Researcher: The target is a helix-turn-helix transcriptional regulator from Burkholderiaceae, possibly just one domain of it.

Its sequence: MEPLSTWKDISARLKKVAQRYKETHEKTDVDLAAEIGVERGNLNHWLNGRRIPKVTEFVALCQLLGVDAADIIQPCSRGLDTDLHADALALRIARLSRDSVRKLEEFLIDQEKLSQISAAQNLDNDRRKKRA

The starting antibody Fv: VH: EVQLQESGPSLVKPSQTLSLTCSVTGDSVSSRGWSWIRKFPGNKLEYMGYIIYGGLSDYHPSLKSRISITRDTSKNQYYLQLNSVTTEDTATYYCARRGYDYWGQGTSVTVSS VL: DIVLTQSPATLSVTPGDSVSLSCRASQSIDDDLHWYQQKSHESPRLLIKYASTLESGIPSRFSGSGSGTDFTLSINSVETEDFGMYFCQQVYDSDTTFGGGTKLEIK

Backbone model:
């Protein structure tokens, strides 16, 4: 049985994605916090693993950054890239609270409109294949 | 130059729904976080809830069963709906941008039969 | 909820006096505290953010200090326009809360 991610693991993944987003869009931490709609001090504490955001704030951040919240929570690390990745993700989602699942479902609907290809299939498996 | 203005009824009967509008100019309601806050007689301020990026809303637990905060990006407005009001909901209602640097002027709402 | 306790409830002073207003939190909130002034029939006006950062356009006679659970707003040489209500607000939790306020009034 795979160990579940800790908040320290999740916040580290978020921090990397946030840095990439800021570089790509030429934005600051202040800009990012303002766009999400959160206090900039809170964003800093979340990205450095010191505090846990509300689920709504976490989902909003993932949506702004263009990443799949499920892959940030628990990336599928190995196996058959498509089928095993999807099955592992489904198991991780099943452990979420009902409110978290509902908000995640709303997020997924928006992502399906924007994308034909599931980025979740290869999220961070991919430290195995690509390096920065 | 960011400005917020509340509008809505000043009198609501018990058990009805209070509906308020915040009109935003100088900023986009879709790109920031927006809150509703009320001040009771006696000067107690109470945070009610927010709407943030992606149209996601969350509410103070004490209100969760009867509050809704939504937005209309085409009108650049966001809304408060508070169901099943009682006289204890009598207050001045403020809209505010998260970061709390810009507030509306406030609108007084009385709940009375 | 994080409870903020402001003291004193009322502070009567003469213009020119220097004053300090207290806000205490029921748990540590680091420096995640804002201070507001609210005059009659107006919306709150942000004075100090994150315990000690003066908001743009606020006179330098206002200053803030503290961290953790104990916070102070100081007004050096109170002016007649400074009378009114003062509130602290914690932004450590997304369910933000406010103190009960301190009324600064002319003696």
């Amino acid at each position: 049985m795979e160990p579940l991610s800790t908040w320290k693991d999740i916040s580290a993944r978020l921090k990397k994605v946030a840095q990439r987003y800021k570089e790509t869009h030429e934005k600051t931490d202040v800009d990012l916090a303002a766009e999400i709609g959160v206090e900039r001090g809170n964003l800093n504490h979340w990205l450095n693993g010191r505090r846990i955001p509300k689920v709504t704030e976490f989902v909003a951040l993932c949506q702004l950054l263009g990443v799949d919240a499920a892959d940030i929570i628990q990336p599928c690390s190995r196996g058959l890239d498509t089928d095993l990745h999807a099955d592992a993700l489904a198991l991780r989602i099943a452990r979420l609270s009902r409110d978290s699942v509902r908000k995640l479902e709303e997020f997924l609907i928006d992502q399906e409109k924007l994308s034909q290809i599931s980025a979740a299939q290869n999220l961070d498996n991919d430290r195995r294949k690509k390096r920065a | 130059e960011v400005q917020l203005q509340e509008s809505g009824p000043s009198l609501v009967k018990p058990s009805q729904t209070l509906s308020l509008t915040c009109s935003v100019t100088g900023d986009s309601v879709s790109s920031r976080g927006w809150s509703w806050i009320r001040k009771f007689p006696g000067n107690k301020l109470e945070y009610m809830g927010y709407i943030i990026y992606g149209g996601l809303s969350d509410y103070h637990p004490s209100l969760k069963s009867r509050i809704s905060i939504t937005r209309d990006t085409s009108k650049n407005q966001y809304y408060l709906q508070l169901n099943s009001v009682t006289t204890e909901d009598t207050a001045t209602y403020y809209c505010a941008r998260r970061g709390y640097d810009y507030w509306g002027q406030g609108t007084s709402v009385t709940v009375s039969s | 909820d994080i409870v903020l306790t402001q003291s004193p409830a009322t502070l009567s002073v003469t213009p020119g006096d220097s004053v300090s207003l207290s806000c205490r939190a029921s748990q540590s909130i680091d420096d995640d505290l804002h201070w507001y002034q609210q005059k009659s029939h107006e919306s709150p006006r942000l004075l100090i953010k994150y315990a000690s950062t003066l908001e743009s356009g606020i006179p330098s006679r206002f200053s803030g200090s503290g961290s953790g659970t104990d916070f102070t707003l100081s007004i050096n040489s109170v002016e007649t326009e400074d009378f009114g209500m003062y509130f602290c607000q914690q932004v450590y939790d997304s369910d933000t809360t406010f103190g009960g306020g301190t009324k600064l009034e002319i003696k």

What is the site like?

Modeller: It spans helices and loops, with a hydrophobic patch at Ile36, Val59, Ala60 and Leu64 and charges at Glu39, Arg51, Lys54 and Glu57. The heavy chain covers the patch, while the light chain makes many of the polar contacts. All structures here are computed, so read every effect on binding as a prediction, not a measurement.

H: and L: mark the binder's heavy and light chains, and unprefixed residues are the target's. Numbering runs sequentially along each chain. Every step builds on the reference, the best design so far.

Researcher: What do H:G54S and H:L56I in CDR-H2 do together with L:D95P in CDR-L3?

Modeller: Predicted affinity falls sharply. In the reference, H:Gly54 grazes Gln63, H:Leu56 rests on Val59 and Ala60, and L:Asp95 forms a salt bridge with Lys54. Proline removes that charge and constrains the backbone, but the variant has no reliable placement, and no single mutation can be blamed.

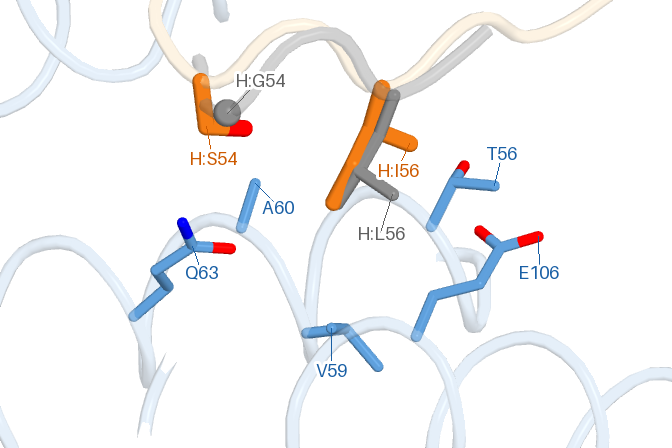
H:L56I and H:G54S are overlaid near Val59, Ala60 and Gln63, with old side chains gray, new ones orange and target residues blue. Here and below, any dashes link polar atoms that lie close in one sampled model; the text follows the consensus of the predictions, so the two can differ.

Researcher: How about H:G54D with L:Y92L and L:S94Q in CDR-L3?

Modeller: That ranks far worse, with no dependable pose. In the reference, L:Tyr92 lies against Arg51, while L:Ser94 touches Lys54 and hydrogen-bonds to Glu57. Glutamine may be too long for serine's place, though either other mutation could contribute.

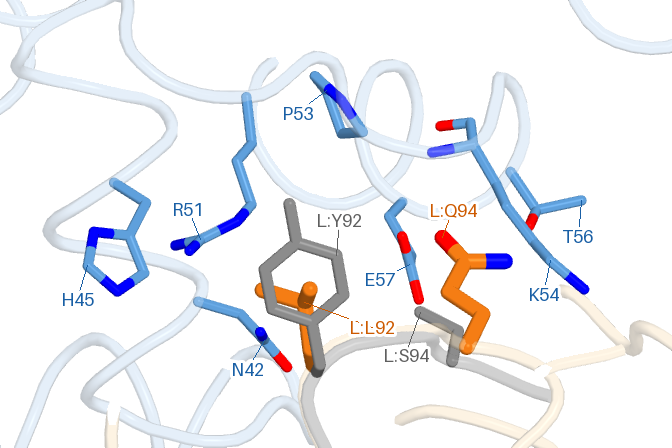
L:S94Q and L:Y92L are overlaid near Arg51, Lys54 and Glu57.

Researcher: And L:S94R alone?

Modeller: It is much less likely to bind, by the model, and its pose is uncertain. Arginine might seem a good partner for Glu57, but Lys54 is also close. I infer that this spot suits a small hydroxyl better than a long, positive side chain.

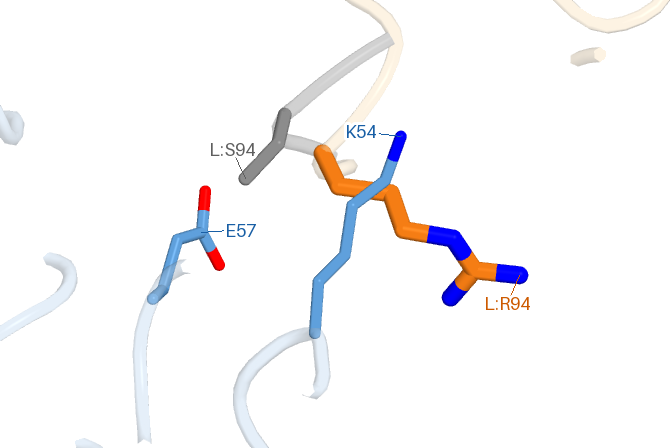
L:S94R is overlaid beside Lys54 and Glu57.

Researcher: What comes of H:S31D in CDR-H1, L:D32E in CDR-L1 and L:Y92M?

Modeller: The predicted effect is positive, and this becomes the reference. L:Glu32 trades aspartate's salt bridge with Arg51 for contact with Gly41 and a hydrogen bond to His45. L:Met92 still meets Arg51, adds His45, and hydrogen-bonds through its backbone to Asn42. H:Asp31, like the serine, only skims Ala34 and Glu35. Glutamate's reach and methionine's flexibility may improve the fit, but the step isolates neither.

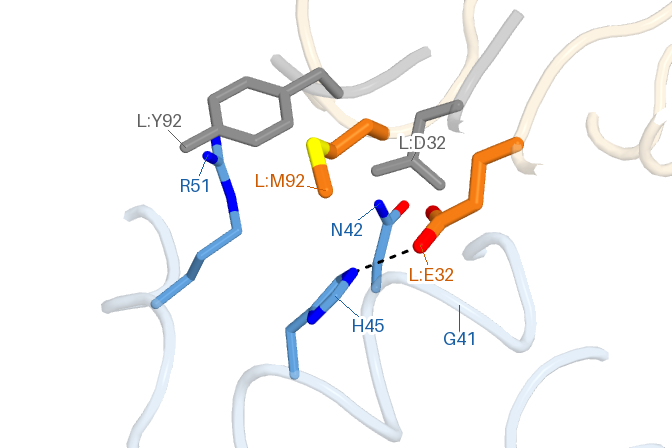
L:Y92M and L:D32E appear with Gly41, Asn42, His45 and Arg51.

Researcher: Next come H:Y53R and H:D58N in CDR-H2, plus H:R98L in CDR-H3.

Modeller: Together they are predicted to diminish binding greatly. H:Arg53 keeps tyrosine's backbone hydrogen bond with Ile36 but loses Ala60 and Gln63. H:Asn58 gives up the salt bridge to Lys54, and H:Leu98 touches Gly37 without arginine's hydrogen bond to its backbone. H:Tyr50 also loses contacts with Thr56 and Glu57. Any of these losses could matter.

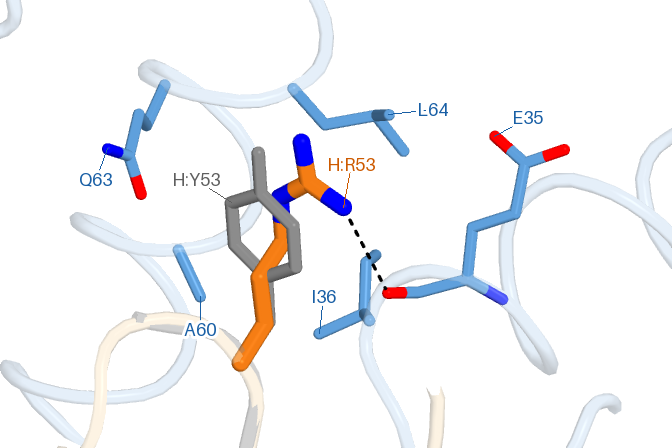
H:Y53R is overlaid among Ile36, Ala60, Gln63 and Leu64.

Researcher: What does H:S57D in CDR-H2 do?

Modeller: It ranks worse. Serine and aspartate both merely brush Thr56, so the contacts don't explain the drop.

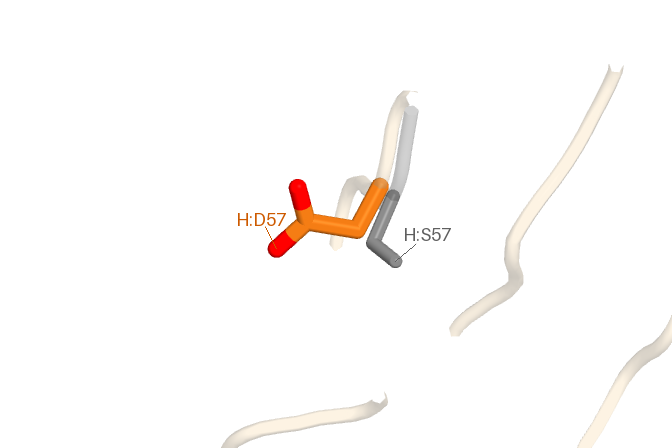
H:S57D is shown with no target residue close enough to draw.

Researcher: And H:R98N by itself?

Modeller: Predicted affinity rises, so it joins the reference. Arginine's initial salt bridge to Glu57 is already absent before this step, and asparagine preserves the remaining hydrogen bond to the Gly37 backbone. L:Met92 gains a backbone hydrogen bond to Arg51, while H:Gly99 loses one to Glu39. A compact amide may do arginine's job with less flexible chain to immobilize.

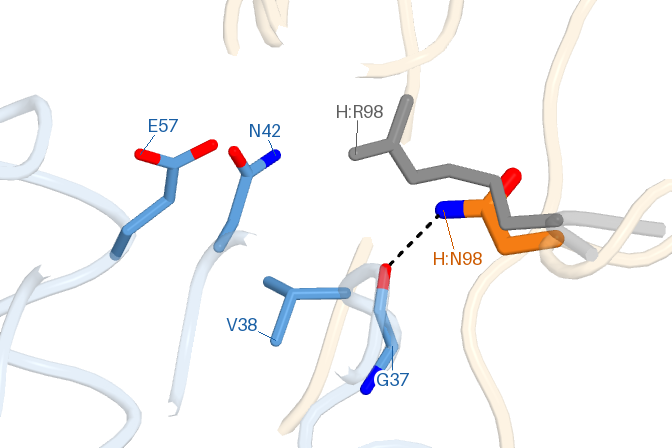
H:R98N is drawn with Gly37, Val38, Asn42 and Glu57.

Researcher: How does H:Y50D in CDR-H2 fare?

Modeller: The predicted effect is negative. Tyrosine hydrogen-bonds to Thr56 and Glu57 and leans on the latter, whereas aspartate makes no lasting contact. It is probably too short, and Glu57 may repel it. New hydrogen bonds from L:His34 to Glu39 and from L:Tyr50 to the Gly41 backbone apparently don't compensate.

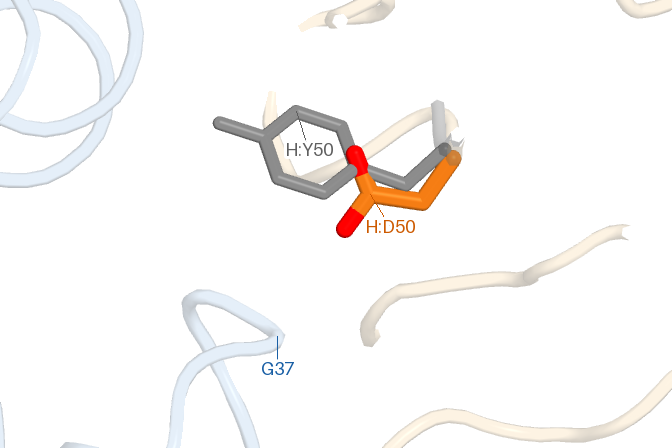
H:Y50D is overlaid near Gly37.

Researcher: What about H:L56Y, in the same loop?

Modeller: It is predicted to boost binding, and the reference takes it on. Tyrosine keeps leucine's contacts with Val59 and Ala60, extends to Thr56 and Leu114, and hydrogen-bonds to Gln63. H:Asp58 loses a hydrogen bond to Thr56. The likely advantage is a ring that covers more hydrophobic surface while offering a hydroxyl to the polar rim.

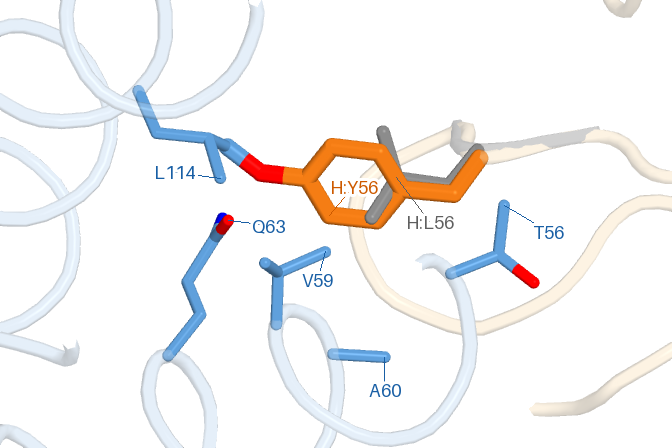
H:L56Y is overlaid with Thr56, Val59, Ala60, Gln63 and Leu114.

Researcher: What happens with H:Y53S?

Modeller: Predicted affinity falls steeply. Serine retains the backbone hydrogen bond and contact with Ile36, but no longer reaches Gln63 or Leu64. That suggests the ring's coverage of the helix matters in its own right.

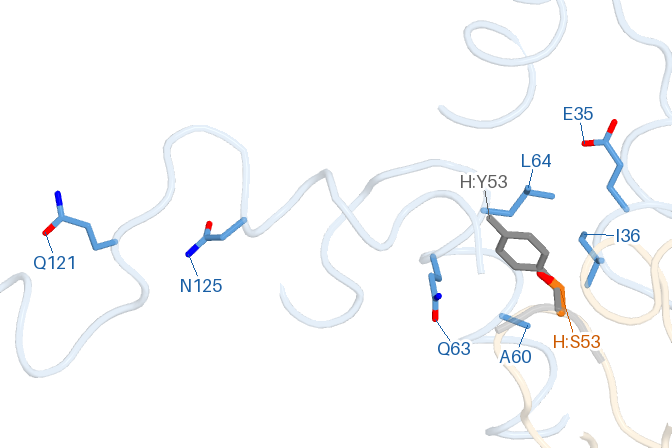
H:Y53S appears with Ile36, Ala60, Gln63 and Leu64.

Researcher: And H:G33M in CDR-H1?

Modeller: This ranks far worse and yields no trustworthy pose. Glycine sits just at the edge of Ala34, Ile36 and Gly37. Its light contact may mark a close approach with no room for a side chain.

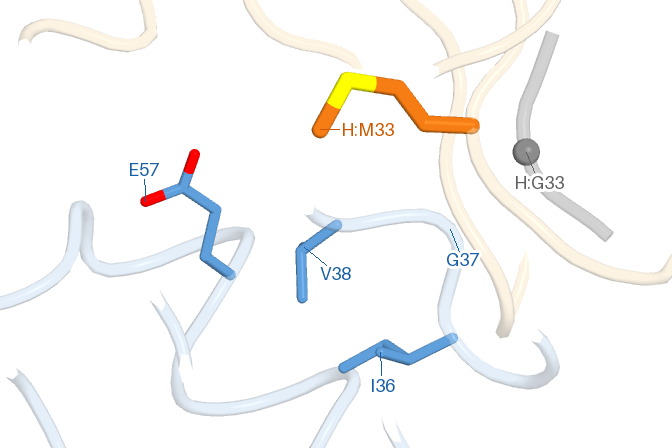
H:G33M is shown with Ile36, Gly37, Val38 and Glu57.

Researcher: What about the smaller H:G33A?

Modeller: The predicted effect is again strongly negative. Alanine presses against Gly37, while H:Ile52 and H:Asn98 lose their packing there and H:Tyr50 no longer leans on Glu57. Contacts do appear between H:Arg32 and Glu35, H:Ile52 and Ile36, and H:Tyr56 and Asp110. Even a methyl group seems enough to disturb the fit around Gly37.

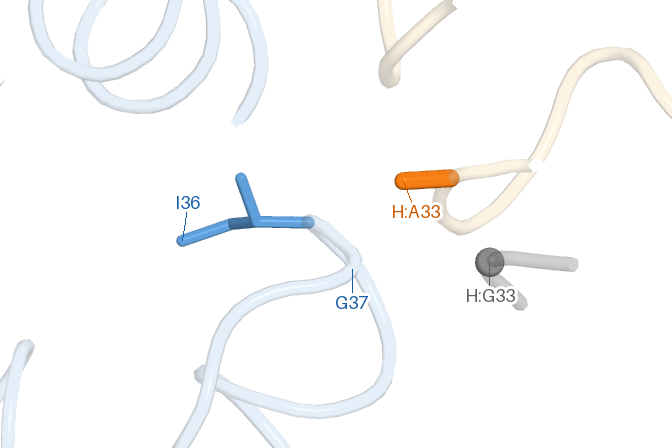
H:G33A is drawn beside Ile36 and Gly37.

Researcher: How does H:D58H compare with the reference?

Modeller: By the model, it is far less likely to bind. Histidine still touches Lys54 but forms no salt bridge. H:Arg32 also leaves Ala34, and H:Tyr50 loses its bond to Thr56 and its packing against Glu57. Negative charge probably helps anchor this loop, which also fits the step containing H:D58N.

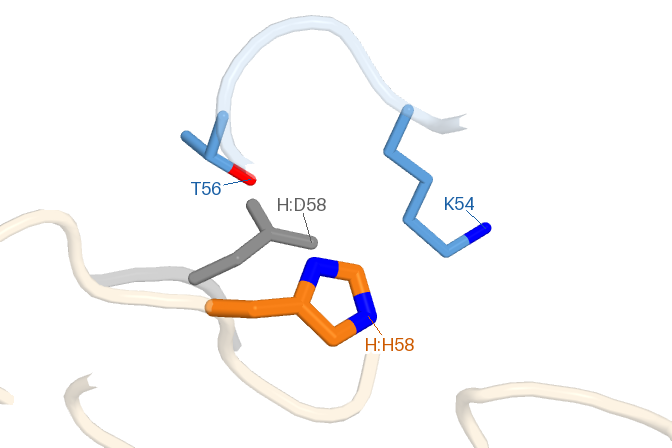
H:D58H appears next to Lys54 and Thr56.

Researcher: What follows from H:G54L, L:E32Y and L:S94T together?

Modeller: Predicted affinity falls a long way, and the binder's placement is unresolved. In the current reference, L:Glu32 both hydrogen-bonds to His45 and pairs with Arg51, and tyrosine lacks the charge for that pairing. Added bulk at H:Gly54 or L:Ser94 could be responsible too.

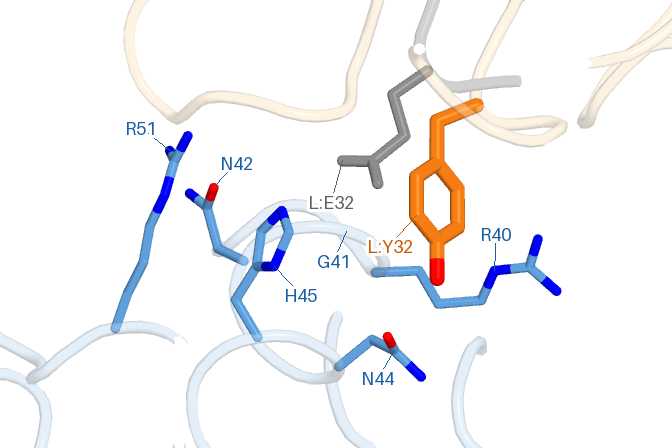
L:E32Y is shown with Gly41, Asn42, His45 and Arg51.

Researcher: And H:Y100N in CDR-H3?

Modeller: It is predicted to diminish binding. Tyrosine only grazes Glu39, and asparagine has no persistent contact. Elsewhere, H:Arg32 loses Ala34, H:Ile52 gains Ile36, and H:Asp58 replaces H:Tyr50 in bonding to Thr56. The ring may support neighbouring loops, but its direct contacts explain little.

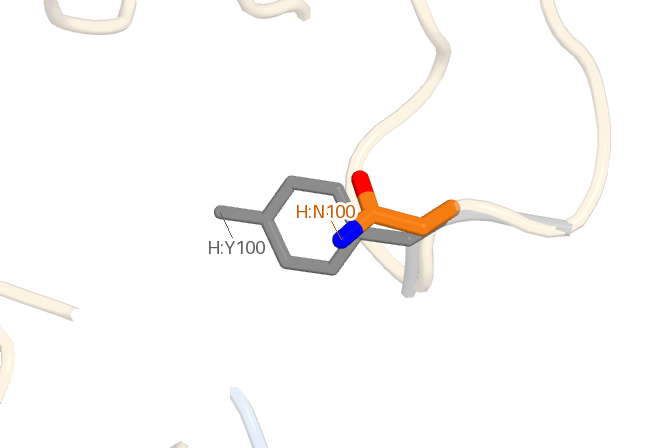
H:Y100N is overlaid with no target residue near enough to draw.

Researcher: What about H:Y56K and L:S94Q with L:Y50F in CDR-L2?

Modeller: The combination ranks much worse, without a pose to rely on. Lysine removes the ring lying over Val59 and Ala60. L:Tyr50 hydrogen-bonds to Glu39 and the Arg40 backbone, and phenylalanine lacks its hydroxyl. With the serine facing Glu57 also replaced, the causes can't be separated.

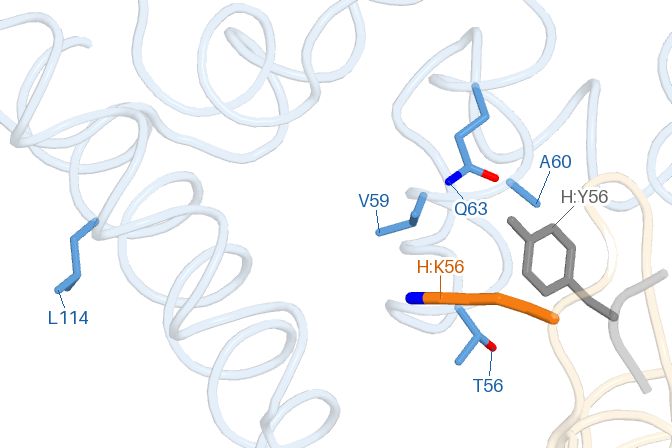
H:Y56K is drawn with Thr56, Val59, Ala60, Gln63 and Leu114.

Researcher: And H:D58T, L:Y50H and L:S94F?

Modeller: They are predicted to diminish binding severely, and the new contacts can't be read with confidence. The step removes an acid facing Lys54, shortens a partner of Glu39, and puts a bulky ring where serine meets Glu57. Each is a plausible cost, and the reference stays.

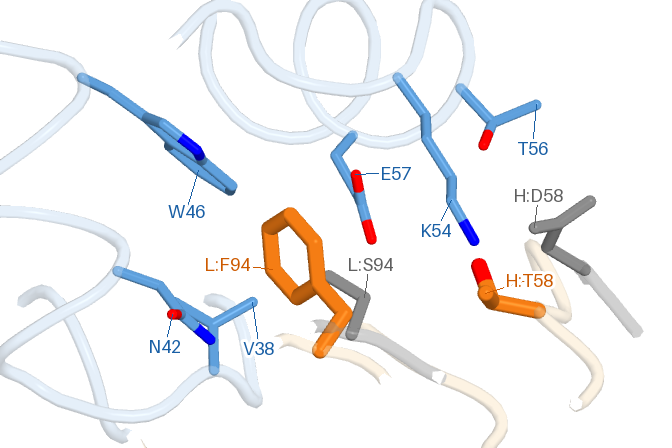
L:S94F and H:D58T appear with Trp46, Lys54, Thr56 and Glu57.

Researcher: Which design is best overall?

Modeller: The one carrying H:S31D, H:L56Y, H:R98N, L:D32E and L:Y92M. It ranks far better than the start, and its interface is predicted with confidence.

Its sequence: VH: EVQLQESGPSLVKPSQTLSLTCSVTGDSVSDRGWSWIRKFPGNKLEYMGYIIYGGYSDYHPSLKSRISITRDTSKNQYYLQLNSVTTEDTATYYCARNGYDYWGQGTSVTVSS VL: DIVLTQSPATLSVTPGDSVSLSCRASQSIDDELHWYQQKSHESPRLLIKYASTLESGIPSRFSGSGSGTDFTLSINSVETEDFGMYFCQQVMDSDTTFGGGTKLEIK

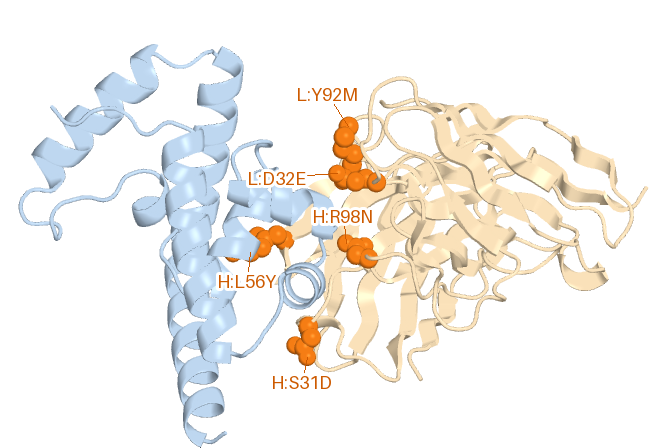
The whole final complex shows the target in pale blue, the binder in pale orange, and side chains that differ from the start as orange spheres.

Researcher: So what does this target want from a binder?

Modeller: The predictions favor aromatic coverage from CDR-H2: H:Tyr53 over Ile36 and Leu64, H:Tyr56 over Val59 and Ala60 with a bond to Gln63, and H:Tyr50 reaching Thr56 and Glu57. Around Gly37 they favor a close fit, with H:Ile52 packing, compact H:Asn98 bonding to the backbone, and H:Gly33 leaving room.

The target's basic residues are met by acids: H:Asp58 and L:Asp95 at Lys54, and L:Glu32 at Arg51 alongside flexible L:Met92. Small, polar L:Ser94 serves Glu57, while L:His34 and L:Tyr50 hydrogen-bond to Glu39. Among these, only H:Asp58 and L:Ser94 are tested by single mutations.

The predictions argue against adding a side chain at H:Gly33, shrinking the heavy chain's interface tyrosines, removing the charge at H:Asp58, or putting aspartate at H:Ser57. Every step that enlarges L:Ser94 or H:Gly54 also ranks far worse, though the latter never changes alone. A residue that hardly touches this target can still be worth keeping.